# Mutations in a minibinder for the autoproteolytic subunit of DNA polymerase V

The target is the autoproteolytic subunit of bacterial translesion error-prone DNA polymerase V.

Target sequence: MSKVSIFSPAGDYSEVPYYSGKVSAGFPGVVDEHMEDSLSLDQLLIKNPATTFFARVEGDSMINAGIFEDDILVIDRSQHAQDGDIVVALLDNEFTVKRLKTKGKLRLQAENPAYSDILITGEHQLTIWGVVTGLARNF

Starting binder: MKKPKRKKIQVQFLGPNTVQIIAFDPDDDDADNPVYHVDVETAKKEIASYLADGVFLIANLSPEQLKALGIEV

Predicted structure:
Amino acid sequence: MSKVSIFSPAGDYSEVPYYSGKVSAGFPGVVDEHMEDSLSLDQLLIKNPATTFFARVEGDSMINAGIFEDDILVIDRSQHAQDGDIVVALLDNEFTVKRLKTKGKLRLQAENPAYSDILITGEHQLTIWGVVTGLARNF
Amino acid sequence: MKKPKRKKIQVQFLGPNTVQIIAFDPDDDDADNPVYHVDVETAKKEIASYLADGVFLIANLSPEQLKALGIEV
């Protein structure tokens, strides 16, 4: 089971210039008139600062969702979790990151074939702690 | 006597005035098992409605939390 370490945002951010045009995978695009004033990744990723938290991913249960060990998840605790959302859940007092499946049988689904779904039948205390709304990765 | 597996709700506090309700049916493969959170006054009404419909309550709450939600102990 993948685990996470939870952090609060520091409250500081930096704005940097960004390109507002589209980047082509083939030939280079036109760059000239598409420079915007600035972008802060905090402003992009943090929609609700009072309810947003970060979590560092430990383990590999979500690799098929593009979430890898040491990624930083952006989590909003004010959002209502819906079917198919990636959530941070508290299951029997342990934090985990999984895909929430509410249609059909209620379950937490790993995005890795090596892991089984966790069916919620009432034997586990489940809290959906927050909805994952983004991620940041260093290479 | 063993109860049949039927509709259930699980209730927990996310904060002082925020209650998460997870309503689910483990025996229905076509269920829509909503997860949502509401304030305490709304949760009290929602829980009462579920209990009136015979839904089984799963809660690990303090006596004060049970009282706040109108749940008999």

All structures and outcomes here are computed rather than measured, and real binding may differ.

## N33D

The binder's loop residue Asn33 hydrogen-bonds to the backbone of target Thr102 and Gly104 and rests against Thr102 and Leu106. With aspartate there, the modelled interaction gets much weaker, and no reliable pose emerges. Aspartate keeps the shape but trades a hydrogen-bond donor for a negative charge, probably a poor partner for backbone carbonyls.

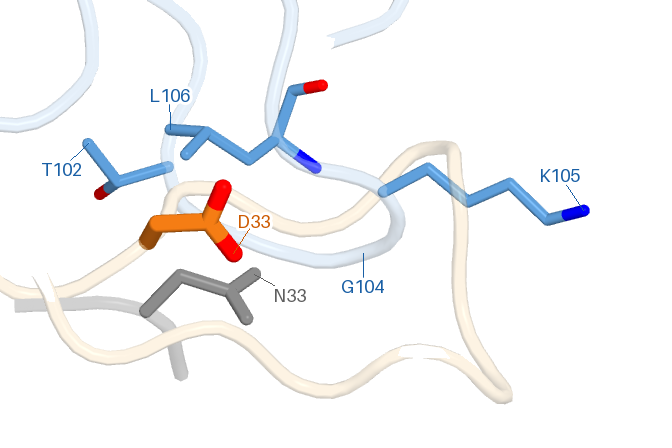
N33D overlaid on the earlier pose near Thr102, Gly104 and Leu106, with the old side chain gray, the new one orange and target residues blue. Only one of the repeated predictions is pictured each time, with dashes for its possible hydrogen bonds; the description keeps to bonds found in a majority of the models.

## L14E

Leu14, in the binder's first strand, only grazes target Arg77, Thr127 and Ile128. Glutamate is predicted to be strongly deleterious, leaving the binder's placement uncertain. Despite the nearby arginine, the site may be too sheltered from water to accept a carboxylate.

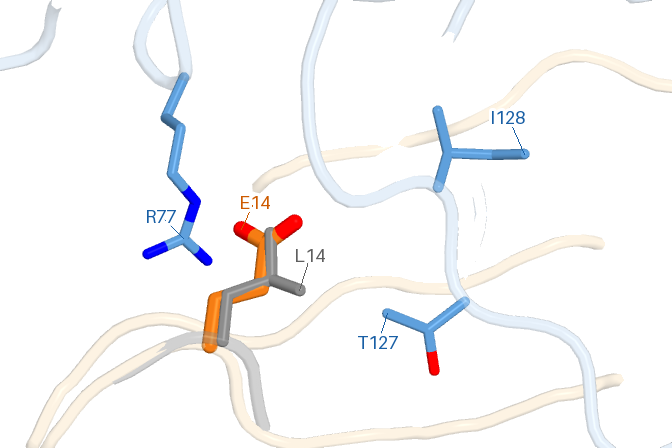
L14E beside target Arg77, Thr127 and Ile128.

## L14M

The same lightly engaged leucine becomes methionine. The modelled interaction gets stronger, and this candidate becomes the running best. Met14 reaches target Trp129, while binder Asn60 settles against target Gln125. A longer, flexible nonpolar chain probably finds aromatic surface beyond leucine's reach.

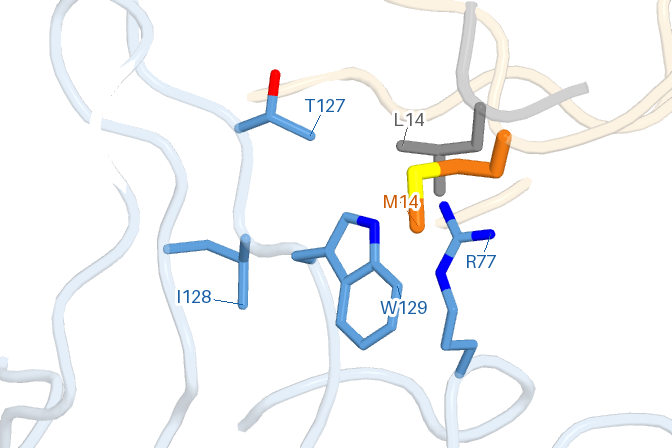
L14M with target Arg77, Thr127, Ile128 and Trp129.

## I22M

Ile22, in the binder's second strand, lies against target Leu126. Methionine here makes the modelled interaction far weaker. It still meets Leu126, but binder Lys8 and Gln10 lose backbone hydrogen bonds to target Thr121 and His124, and Gln10 no longer packs against Leu126. The compact, branched isoleucine may help seat the neighbouring strand.

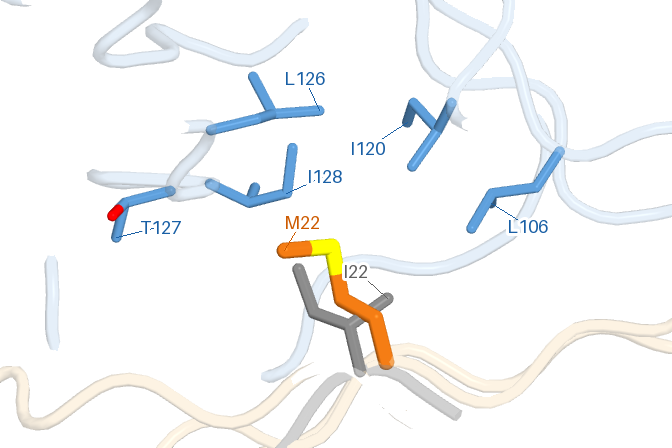
I22M among target Leu106, Ile120 and Leu126.

## K8Y/Q10F

In the binder's first strand, Lys8 hydrogen-bonds to the backbone of target Thr121, and Gln10 to that of His124 and Leu126, also touching Leu126. The pair of mutations is predicted to be beneficial and joins Met14 in the running best.

Tyr8 covers target Gly122, and Phe10 spans Ile120, His124, Gln125 and Leu126. Binder Asp32 trades its salt bridge with target Lys103 for simple packing, and Asn60 leaves Gln125. Surface buried by the rings plausibly outweighs the lost polar bonds, though their separate shares are unknown.

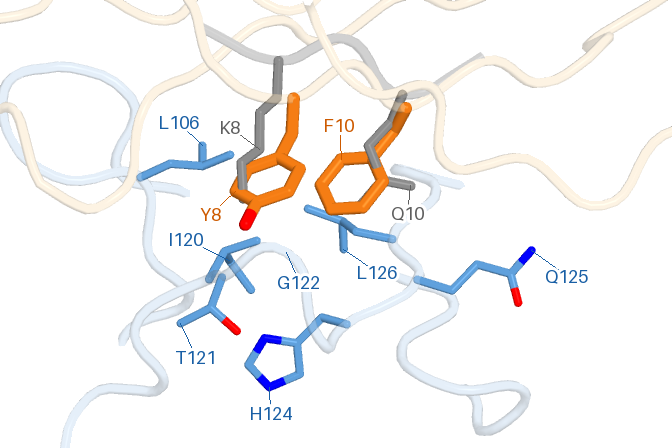
K8Y/Q10F beside target Ile120, Gly122, His124, Gln125 and Leu126.

## Y8D/Q20M/I58L

Binder Tyr8 and fourth-strand Ile58 both touch target Gly122, while second-strand Gln20 lies against Ile128 and hydrogen-bonds to its backbone. The modelled interaction weakens sharply with these mutations.

The binder shifts: Asp8 has no lasting contact, Met20 meets Ile128 without the hydrogen bond, and Leu58 moves to Thr121. Binder Gln12 now bonds to Ile128, but Phe10 loses His124 and Gln125, and Met14 loses Trp129. Removing a ring and a polar anchor could both contribute.

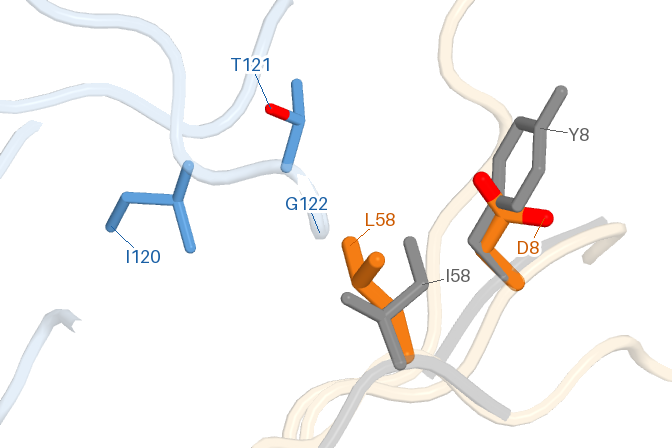
Y8D and I58L near target Ile120, Thr121 and Gly122, with the old binder overlaid on the new pose.

## Q12L/Q20L/A31N

Binder Gln12 rests on target Thr127, Gln20 bonds to Ile128, and loop residue Ala31 pairs backbone to backbone with Gly104. This combination is predicted to be highly deleterious and yields no dependable pose. Leucine cannot replace Gln20's hydrogen bond, which is one possible cause among the three mutations.

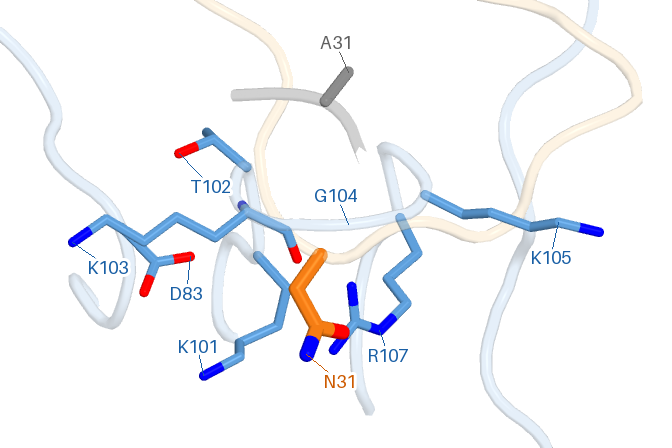
A31N overlaid on the earlier pose near target Lys103, Gly104 and Lys105.

## R6M/F10N

Arg6, in a binder loop, has no persistent target contact, whereas Phe10 covers the patch from target Ile120 to Leu126. The pair is predicted to be neutral and is not carried forward.

Met6 stays uninvolved. Asn10 touches Leu126 and hydrogen-bonds to its backbone, perhaps compensating for the missing ring. Binder Asp29 and Asp32 stop packing against target Lys105 and Lys103.

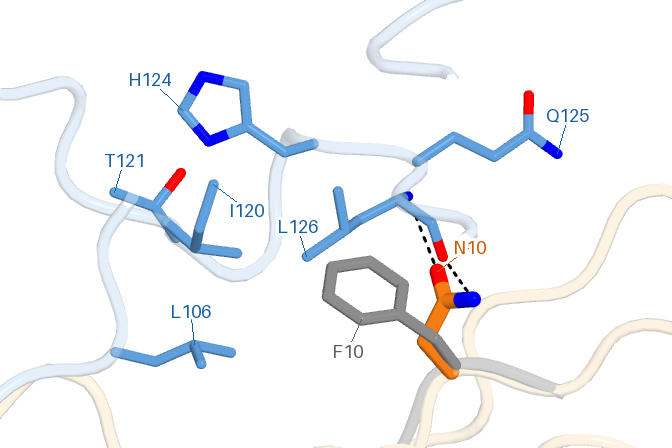
F10N beside target Ile120, His124, Gln125 and Leu126.

## Q20V

Binder Gln20, with its packing and backbone hydrogen bond at target Ile128, now changes alone. The modelled interaction gets much weaker.

Val20 makes no sustained contact, and the binder slides. Gln12 takes over at Ile128 and Ile22 meets target Leu106, but Tyr8 leaves Gly122 and Phe10 loses His124 and Gln125. Glutamine's reach and amide group appear to fix the binder's alignment.

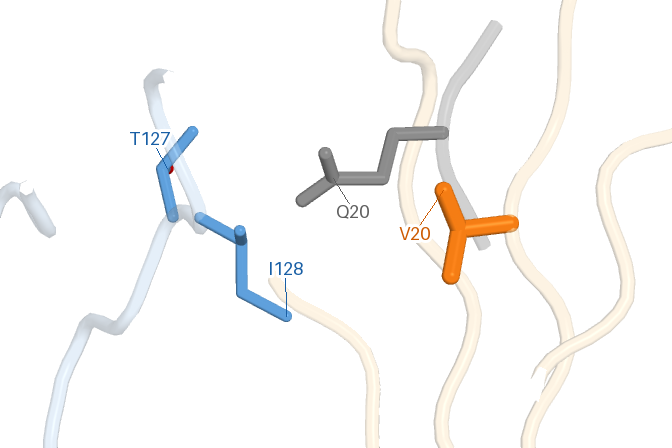
Q20V beside target Thr127 and Ile128.

## F10W

Binder Phe10, lying on target Ile120, His124, Gln125 and Leu126, is enlarged to tryptophan. The predicted effect is strongly deleterious. Trp10 keeps these contacts except Ile120, and binder Asp32 leaves target Lys103. Asn10 gave up both at little cost, so these losses hardly explain the result; the bulkier ring may simply fit poorly.

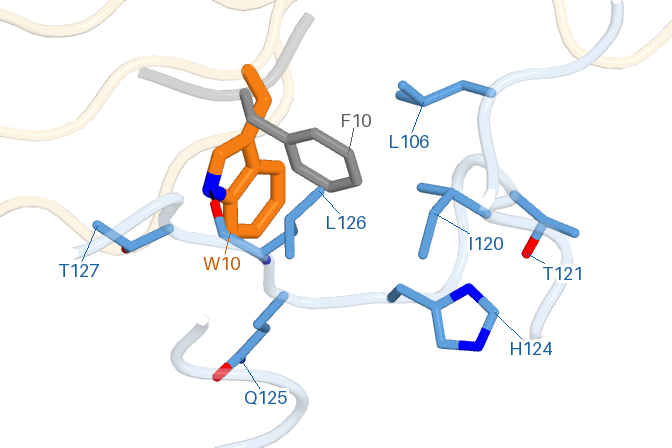
F10W among target Ile120, His124, Gln125 and Leu126.

## F10L/D28F/N33R

These binder mutations replace Phe10 on the Leu126 patch, loop residue Asp28, which skims target Gly104 and Lys105, and Asn33, bonded to Thr102 and Gly104. The modelled interaction becomes far weaker, with no trustworthy pose. Arginine may be too long to reproduce Asn33's bonds, although its effect is not isolated.

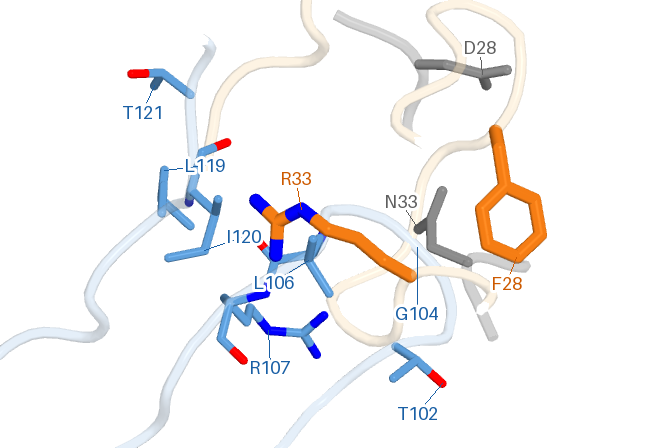
D28F and N33R overlaid on the earlier pose near target Thr102, Gly104 and Leu106.

## D29E

The binder's loop residue Asp29 lies against target Lys105 and forms a salt bridge with it. Glutamate is predicted to be neutral, so aspartate stays. Glu29 preserves both interactions, probably because the flexible lysine accommodates either acid.

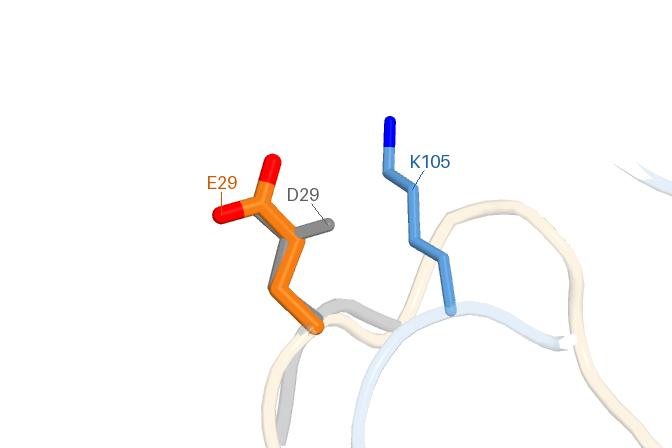
D29E beside target Lys105.

## Q12T/V35M

Binder Gln12 touches target Thr127, and loop residue Val35 touches Ile128. The modelled interaction is essentially unchanged, and the running best stands. Thr12 adds a hydrogen bond to Thr127 and Met35 extends to Ala81 and Leu100, while binder Asp32 leaves target Lys103. The contacts do not explain why these additions bring no gain.

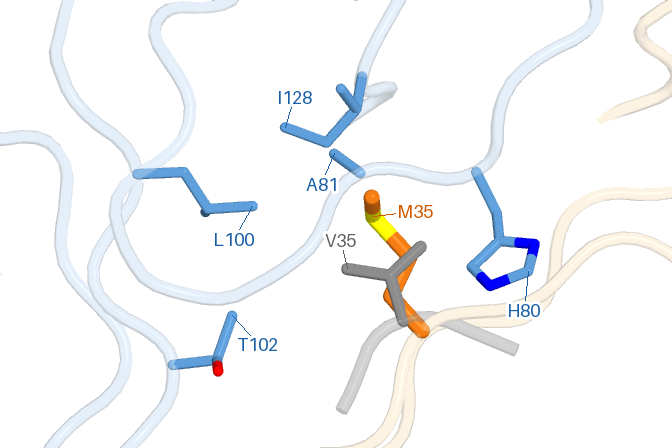
V35M among target Ala81, Leu100 and Ile128.

## Q12D/H37N/N60K

Binder Gln12 rests on target Thr127, third-strand His37 rests on His80, and loop residue Asn60 just brushes Gln125. Together the mutations strengthen the modelled interaction, and all three enter the running best.

Asp12 adds a hydrogen bond to Thr127, Lys60 bonds to target Asn93, and Asn37 only skims Gln79 and His80. The backbone of binder Met14 also bonds to target Arg77. The new polar links probably help collectively; Thr12 also bonded to Thr127 in a candidate that gained nothing.

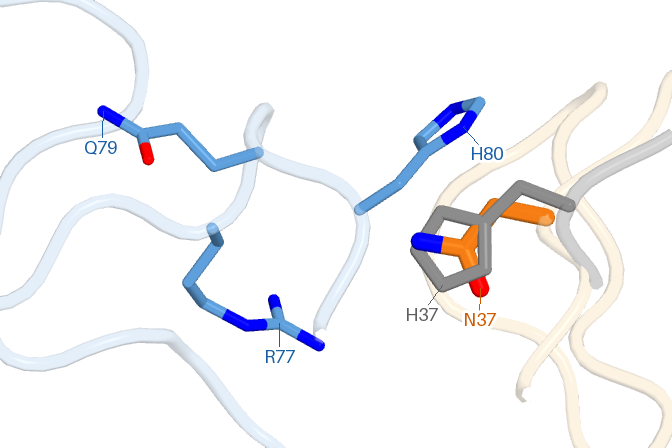
H37N beside target Arg77, Gln79 and His80.

## Y8W/F10N

Binder Tyr8 covers target Gly122, and Phe10 covers the adjoining Leu126 patch. Replacing both is predicted to be deleterious. Trp8 still meets Gly122, Asn10 again touches Leu126 and bonds to its backbone, and binder Asp29 loses its packing against target Lys105. Because an earlier candidate tolerated Asn10, the cost may come from tryptophan, the pairing or the altered background.

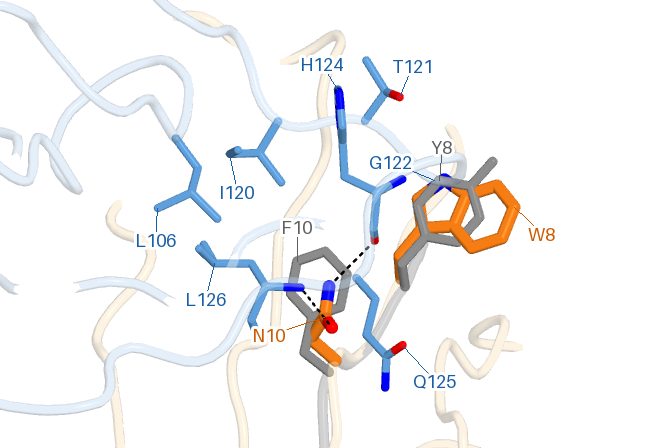
Y8W/F10N near target Ile120, Gly122, His124 and Leu126.

## S49E

Ser49, in the binder's first helix, has no regular contact with the target. Glutamate is predicted to be neutral and is not retained. It also stays clear of the target, so its charge presumably has little to act on.

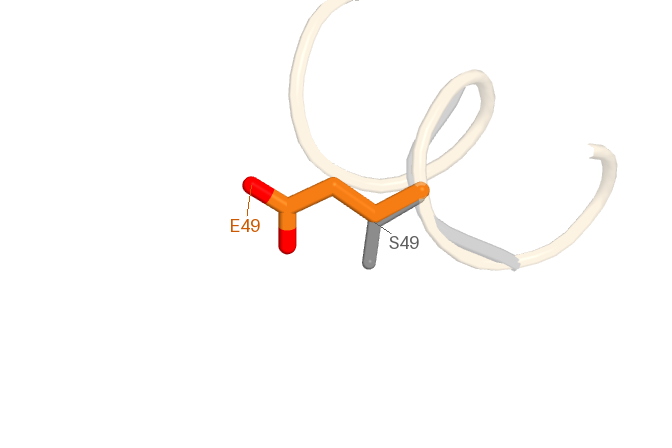
S49E, with no target residue close enough to be drawn.

## The resulting design

The best design carries K8Y/Q10F/Q12D/L14M/H37N/N60K. Its modelled interaction is much stronger than that of the starting binder, and its interface is predicted with confidence.

Final binder: MKKPKRKYIFVDFMGPNTVQIIAFDPDDDDADNPVYNVDVETAKKEIASYLADGVFLIAKLSPEQLKALGIEV

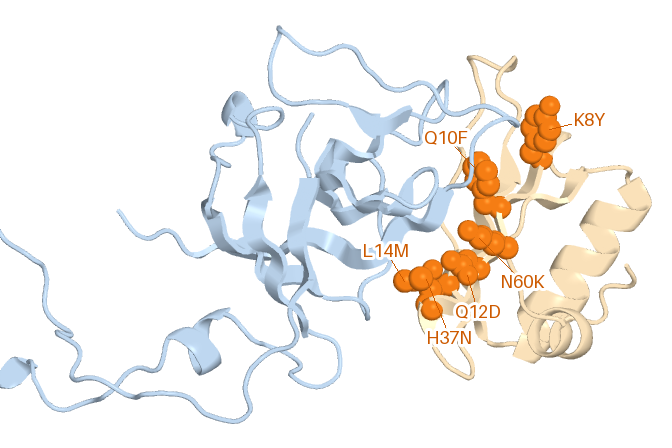
The final complex, with the target pale blue, the binder pale orange and the mutated side chains as orange spheres.

## What the predictions favor

The predictions favor a binder that combines nonpolar cover with hydrogen bonds to the target's backbone. Binder Asn33 anchors at target Thr102 and Gly104, and binder Gln20 at Ile128; both positions appear to need an amide, since every candidate replacing either fares far worse.

Along the binder's first strand, the favored set is tyrosine at 8 over target Gly122, phenylalanine at 10 over Ile120 and Leu126, and methionine at 14 against Trp129. On the second strand, Ile22 is best left in place, and Phe24 covers target Leu106, Ile120 and Thr121 throughout the final pose, though it is untested. Either acid at binder position 29 suits target Lys105. Asp12 and Lys60 add polar links to target Thr127 and Asn93, with support only as a group with Asn37.

The predictions argue against glutamate at binder position 14, aspartate at 33, valine at 20, methionine at 22 and tryptophan at 10. Candidates changing positions 6 and 49, which lack steady target contact, offer no predicted gain.